Mutational analysis of a minibinder against a resolvase N-terminal domain

The target was the N-terminal domain of a resolvase from Enterobacterales.

Target sequence: MKKLYSYIRWSTDKQTGNTSLERQTEKAKQYAAIHGLEYVQILDAGVSAFRGKNTTRGEFYGFINAVKAGVIPSDSWLYAENLDRLTRQDVMTALNLFTSLLKLGLTIVTGMDGKTYTEESVSNNVHDLMMSLFLFSRANEESLTKQKRAFDTTLKLIERHKSGQPTNIKSAGSAPFWIDAIGPNTEAVKPHPIHFKAAKEAVRLLLSGWGNYRVTNYLNENSDIYPPPPGKKTQNEKKEVRWTVPNIKKMRLNRALMGEKVLTLNNVTHHLENYFPPVCTPAEFARLQDVASNNKMPQGDQKKVITLLSGMGILRCAHCGGSMTSFSKQGKIQCATSKCRIR

Starting binder sequence: STSEEKEEERYMFSLPFKWLRKAHRQAEEAHENGDIETLKNILQKLREMHIMVEYMAEENPDMNRELFNRFMDELKKVMDDTEDAINELEAQN

Predicted starting complex, target first:
């Protein structure tokens, strides 16, 4: 029978007392019983000889050293009520320690949220693990968690915007190419000094009935007026930066044209109106969607074209000069309006 | 030793990269299936990951900046692709 080793020690938090310790112990025993594991407190595991000189967490390091020595089976389970019992260091150090324990073969259970981690499964759950490290990084549940501290900056900026104050919410994603998001959180995002006029012209042409390809070519033919935004560069690509059909397609679908930013955090979606300088009105944006729908090639026709070119064995992608992004991951060639390779 | 610390750091970063690539594949699948709600859930997790990794970098000025920058660049790309997919599906509705 596999053993569940519980790392539960006297709380240093004045608010958790002896009643909290008894509750944690009972949770760990119940968890072990449910999973068919033998409950063992680490203090009772007989590993004091492996402690070394670490007096603060000697029992824990004794356990780990005993696992490394093969005295404790590497497929054992480690139960900790919260993650600060494993380390009181920064989150990166905690993550490194946690993942190194999994690499030894241990199964780790975090008692506060009941989550279970193994080396094989942790890559599927890294977001959950990091969220847990942020939520339970302190011993005291009544104190500000690292998750609250880390997320609070963004939440406060959302509220600042809702109150009508100039706000720059720096997100992980790119700003739209027509937006200048450089600046402090207290200054509004601005029209990009170079690319905003390209967005306005592209929208004007799209509303007049031009398709994505024609607009793309027009901007490239007039690149002295409408320089393309910087592309994403790879080590193996040395071609000049150009407007691509996906640039225009993605732009016309983006609600940022109306000035709206959509942001979801903690399962709450925020629709921040009047966040970006608008390129068009909501009515114009709606017309863009209607025009796009009328100009679409039927999807069946695109598949027929792709299949014919594949069956002929013709080199397909070098002539378009556009992005290869739309179908490359599906193993399909791109249509004539985008870069593609014959499969 | 420095060699052991570099190996542990590389292993630690390999897991977020694996997670990110899986999230990207899941976003592509959700896009093909027209599943806007799954895309929105993925985008939320990507944004939360960005916030958390930036916090870790602030706590650890000495962290491997090459690995950090590569992760954040890839994360930014997956976030952009996921947001584009959401925009595309919402325009169809």
């Amino acid at each position: 029978m596999k053993k569940l080793y519980s790392y539960i020690r006297w709380s240093t938090d004045k608010q958790t007392g002896n009643t909290s310790l008894e509750r944690q112990t009972e949770k760990a025993k119940q968890y072990a019983a449910i999973h068919g594991l033998e409950y063992v407190q680490i203090l009772d595991a007989g590993v004091s000889a492996f402690r070394g000189k670490n007096t603060t967490r000697g029992e824990f390091y004794g356990f780990i050293n005993a696992v490394k020595a093969g005295v404790i089976p590497s497929d054992s389970w480690l139960y900790a009520e919260n993650l600060d019992r494993l380390t009181r260091q920064d989150v990166m150090t905690a993550l490194n320690l946690f993942t190194s324990l999994l690499k030894l073969g241990l199964t780790i259970v975090t008692g506060m949220d009941g989550k279970t981690y193994t080396e094989e499964s942790v890559s599927n759950n890294v977001h959950d693990l990091m969220m847990s490290l942020f939520l339970f990084s302190r011993a005291n549940e009544e104190s500000l968690t690292k998750q609250k501290r880390a997320f609070d900056t963004t939440l406060k900026l959302i509220e600042r915007h809702k109150s009508g104050q100039p706000t720059n919410i720096k997100s992980a994603g790119s700003a739209p190419f027509w937006i200048d998001a450089i600046g402090p959180n207290t200054e509004a995002v601005k029209p990009h000094p170079i690319h905003f006029k390209a967005a306005k012209e592209a929208v004007r042409l799209l509303l007049s009935g031009w398709g994505n390809y024609r607009v793309t070519n027009y901007l490239n033919e007039n690149s002295d007026i409408y320089p393309p935004p910087p592309g994403k560069k790879t080590q193996n690509e040395k071609k000049e930066v150009r407007w691509t059909v996906p640039n225009i397609k993605k732009m016309r679908l983006n609600r940022a044209l109306m000035g709206e930013k959509v942001l979801t955090l903690n399962n709450v979606t925020h629709h921040l109106e009047n966040y970006f300088p608008p390129v068009c009105t909501p009515a114009e944006f709606a017309r863009l969607q209607d025009v796009a729908s009328n100009n679409k090639m039927p999807q069946g026709d695109q598949k027929k074209v792709i299949t014919l070119l594949s069956g002929m064995g013709i080199l397909r992608c070098a002539h378009c000069g556009g992005s290869m992004t739309s179908f490359s991951k599906q193993g399909k060639i791109q249509c004539a309006t985008s870069k593609c390779r014959i499969r | 030793s420095t060699s052991e610390e570099k190996e542990e750091e590389r292993y630690m970063f390999s897991l977020p990269f694996k997670w990110l690539r899986k999230a990207h594949r899941q976003a592509e699948e959700a896009h093909e299936n027209g599943d806007i709600e799954t895309l929105k859930n993925i985008l939320q997790k990507l944004r939360e990951m960005h916030i958390m990794v930036e916090y870790m970098a602030e706590e650890n000025p000495d962290m491997n900046r090459e690995l950090f920058n590569r992760f954040m660049d890839e994360l930014k790309k997956v976030m952009d692709d996921t947001e584009d997919a959401i925009n595309e599906l919402e325009a169809q509705n």

All structures and effects on binding were computed by a predictive model rather than measured.

(1) E9S+K77D was introduced into the starting binder, the initial template, in which E9 (helix 1) packed against target M92 and K77 (helix 3) grazed target K232. The pair was predicted to strengthen binding, and this variant became the template. S9 only brushed target N96, whereas D77 contacted target K232 and hydrogen-bonded to T234. An acid probably suited the neighboring lysine better than another positive charge, although neither mutation was tested alone.

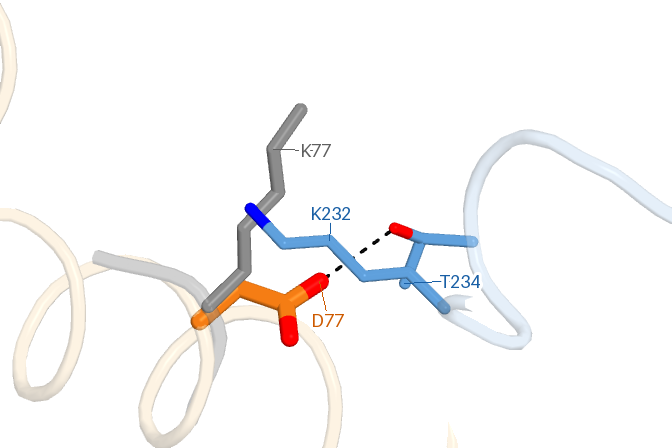
K77D beside target K232 and T234, with the old side chain in gray, the new one in orange and target residues in blue. These views use one predicted model apiece and draw its polar contacts as dashes; some don't hold up in repeat predictions, and the text doesn't count them.

(2) S3E altered a helix 1 serine that had no stable target contact. It was predicted to be neutral and was not retained. E3 also failed to engage the target, consistent with a position outside the interface.

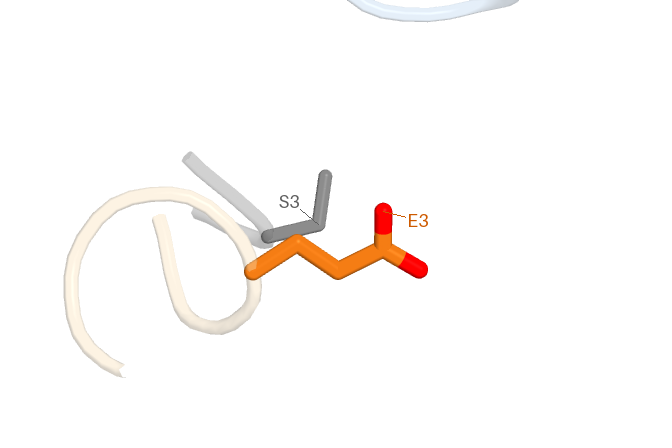
S3E, with no target residue near enough to draw.

(3) S3E+S9E changed the same serine and reverted S9, which lay at the edge of target N96. Predicted binding was essentially unchanged, and the template was kept. E9 lightly touched target M92 and N96. Binder M12 and M49 gained contacts while E4, E7 and E8 lost some, changes that may have offset one another.

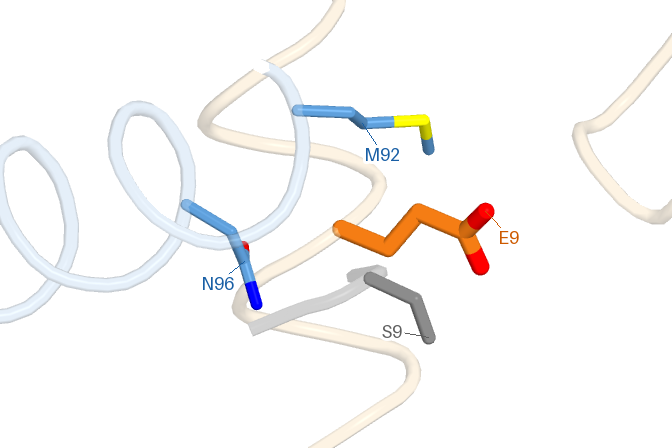
S9E with target M92 and N96.

(4) E8D+D77N replaced E8 (helix 1), which hydrogen-bonded to target Y61 and lay against N96 and L97, and D77, the partner of target K232 and T234. The mutations were predicted to be tolerated, without benefit, and were not adopted. The shorter D8 scarcely reached target N96 and S100, while N77 kept only the K232 contact. The lost hydrogen bonds thus appeared dispensable, as did the negative charge at position 77.

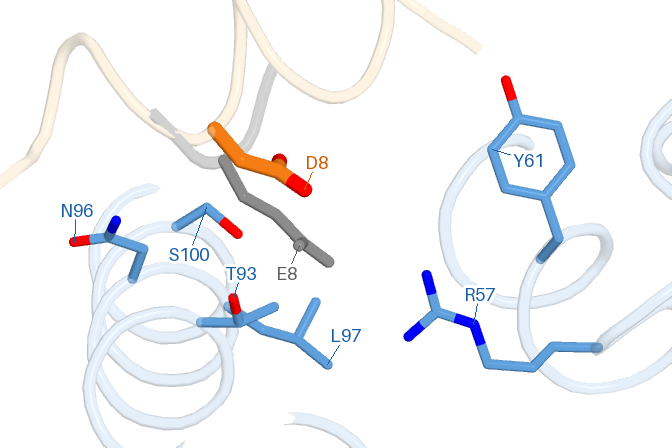
E8D with nearby target residues, including Y61, N96, L97 and S100.

(5) E48D+E88D shortened two acids. E48 (helix 2) hydrogen-bonded to target H127 and contacted M131 and F151, while E88 (helix 3) skimmed target L253. The variant was less likely to bind, by the model, and was discarded. Both aspartates kept the same partners, so the local contacts did not explain the result, although binder E4 and E8 lost packing elsewhere.

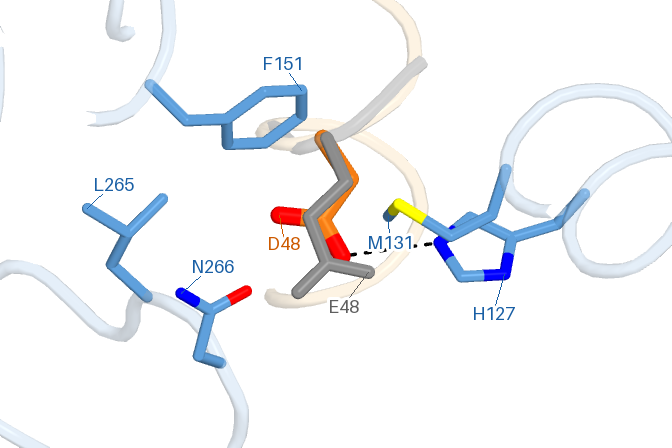
E48D with surrounding target residues, including H127, M131 and F151.

(6) M12E+K18N changed two helix 1 residues: M12, which rested on target M92, and K18, in marginal contact with target S123. The result was a predicted loss, and the template stood. The binder shifted on the target, leaving E12 only a glancing contact with target N96, while N18 remained near S123. Placing a charge at a hydrophobic contact was a plausible cause, but M12E was not examined separately.

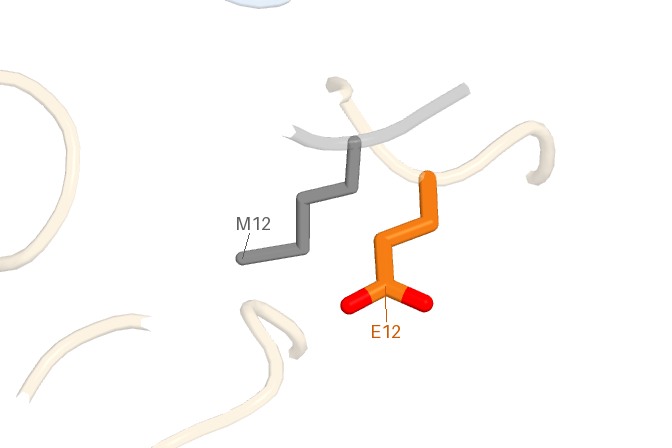
M12E, with the old binder superimposed on the new pose and no target residue within drawing range.

(7) E59G+K76T replaced E59 (helix 2), which formed a salt bridge with target K146 and a hydrogen bond to the V91 backbone, and K76 (helix 3), which touched target G173. The combination was predicted to be deleterious and was dropped. G59 made no lasting contact, whereas T76 met target G173 and S174. Losing the glutamate's bonds, together with glycine's low helix propensity, may have outweighed any relief of repulsion from target D90.

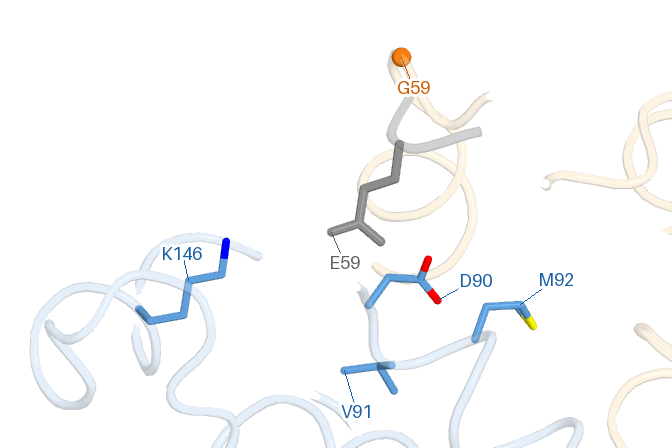
E59G with target D90, V91, M92 and K146.

(8) Y55R+D81E altered Y55 (helix 2), which lay among target F134, K146, R149 and A150, and D81 (helix 3), which formed a salt bridge with target K232. This variant was far less likely to bind, by the model, and was rejected. The binder could not be placed reliably, so no new contacts could be assigned. Exchanging an aromatic ring for a cation beside two basic residues seemed the likelier cause, though D81E could have contributed.

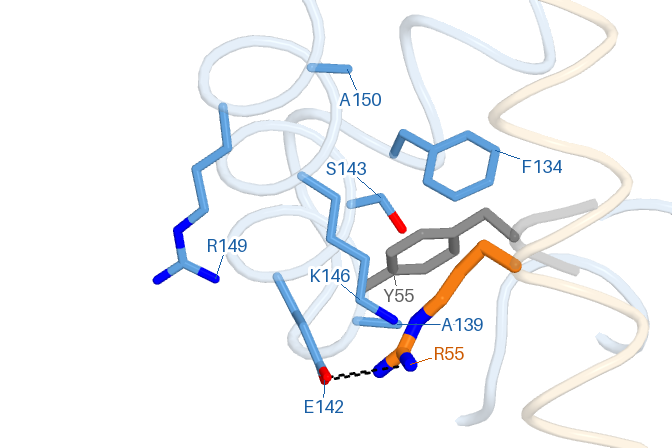
Y55R with nearby target residues, including F134, K146, R149 and A150.

(9) P16I+N93Q replaced a helix 1 proline that contacted target L95 and the C-terminal asparagine, which had no persistent partner. A large predicted gain followed, making this variant the template. I16 packed against target V126 and binder M12 now reached L95, while Q93 stayed clear of the target. Isoleucine probably regularized the helix and complemented this hydrophobic patch, although the two mutations were not separated.

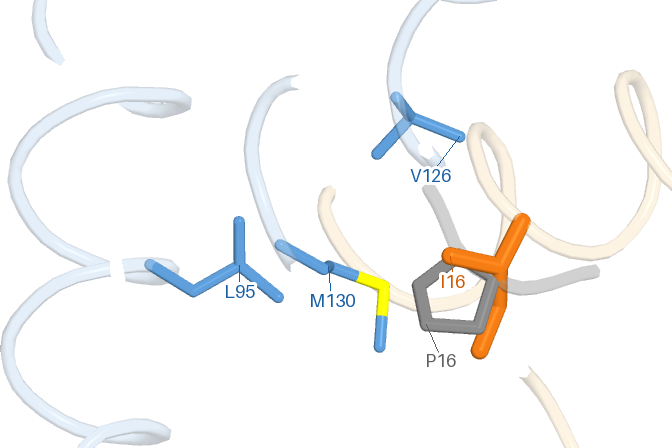
P16I with target L95, V126 and M130.

(10) S9E was next tested alone, at a serine that only brushed target M92 and N96. It was predicted to be beneficial and was carried into the template. E9 packed against M92, as in the starting binder, and binder K45 gained a backbone hydrogen bond with target H127. The longer side chain presumably helped, but the neutral result of variant 3 suggested that its value depended on the surrounding sequence.

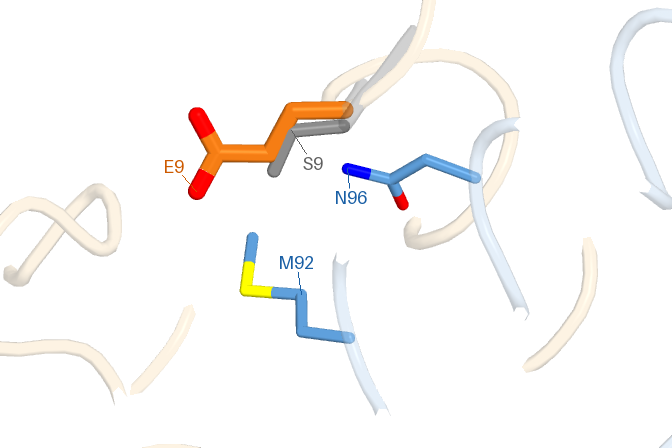
S9E beside target M92 and N96.

(11) K45S+M52I changed two helix 2 residues that contacted target H127, with M52 also reaching M130, M131 and F134. The pair was predicted to weaken binding and was set aside. S45 preserved the lysine's contacts, but I52 lost H127, and binder R47 lost its hydrogen bond to the backbone of target V262. A branched isoleucine may have fitted less well than flexible methionine, though an effect of K45S was not excluded.

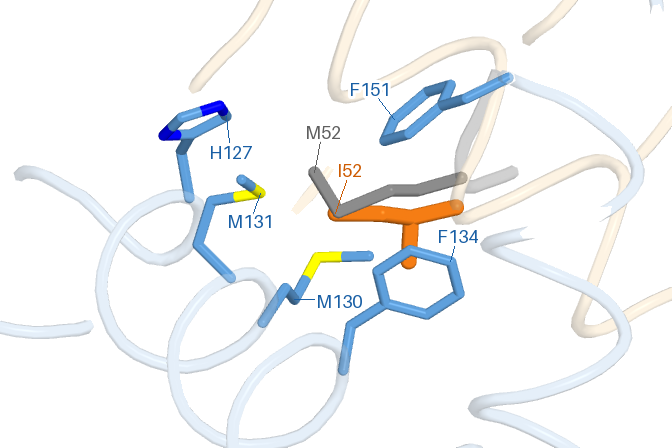
M52I with target H127, M130, M131, F134 and F151.

(12) M63A truncated a loop residue that leaned on target M92. It was predicted to be neutral, leaving the template unchanged. A63 still touched M92 and binder F68 joined it, perhaps compensating for hydrogen bonds lost by binder E59 and N60.

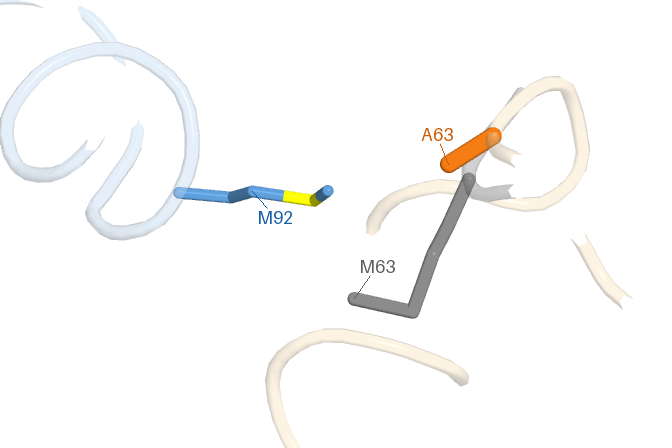
M63A with target M92.

(13) L15Y enlarged a helix 1 residue seated against target T99 and V122. The mutation was predicted to be severely damaging and was not kept. Y15 retained both partners and added a hydrogen bond to target E119, but binder Y11 lost target T99, and binder E4 lost a salt bridge with target K68. The bulkier ring probably disturbed the seating of the helix, at a cost that the new bond did not repay.

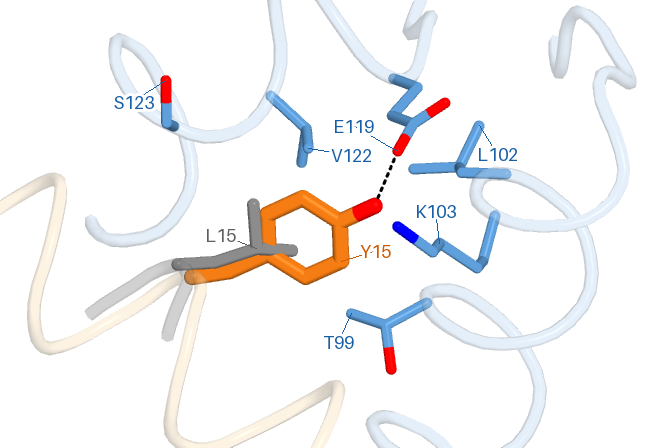
L15Y with surrounding target residues, including T99, E119 and V122.

(14) K22R+Q44M replaced K22 (helix 1), hydrogen-bonded to target N124, and Q44 (helix 2), which touched target T264 and hydrogen-bonded to N267. By the model, the variant was about as likely to bind as the template, which was retained. R22 maintained the bond to N124, and M44 lay against T264 and N267, suggesting that packing could substitute for the polar contact.

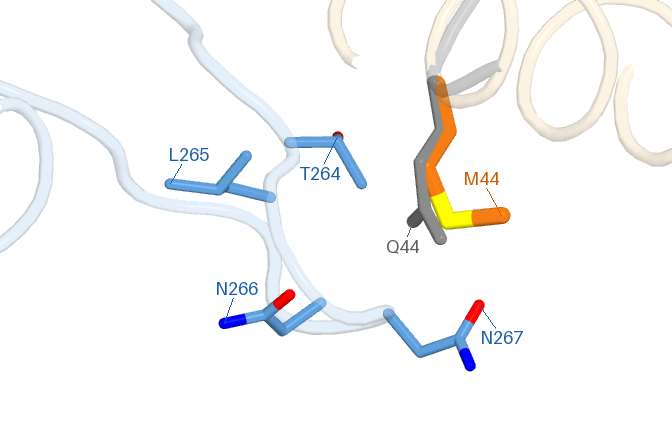
Q44M with target T264, L265, N266 and N267.

The best design was variant 10, which differed from the start by P16I+K77D+N93Q, position 9 having returned to glutamate. It was predicted to be far more likely to bind than the start, and its interface was modeled with confidence.

Final binder sequence: STSEEKEEERYMFSLIFKWLRKAHRQAEEAHENGDIETLKNILQKLREMHIMVEYMAEENPDMNRELFNRFMDELKDVMDDTEDAINELEAQQ

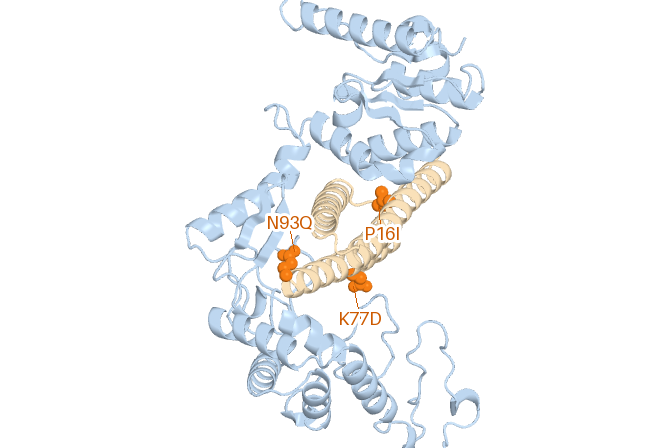
The final complex, with the target in pale blue, the binder in pale orange and side chains differing from the start as orange spheres.

Overall, the predictions favored a nonpolar face on binder helices 1 and 2 against target M92, L95, V122, V126, M130 and F134. This meant leucine rather than tyrosine at position 15 and, judging from paired mutations, isoleucine at 16, methionines at 12 and 52, and an aromatic ring at 55. Around this core, they favored binder E9 against target M92, E48 against target H127, E59 against target K146, and aspartate or asparagine at 77 near target K232. Binder positions 3, 8, 22, 44 and 63 accepted the substitutions tried. The predictions argued against proline or glycine at the helical contact sites tested, charges at 12 or 55, and extra bulk at 15, even when it added a hydrogen bond.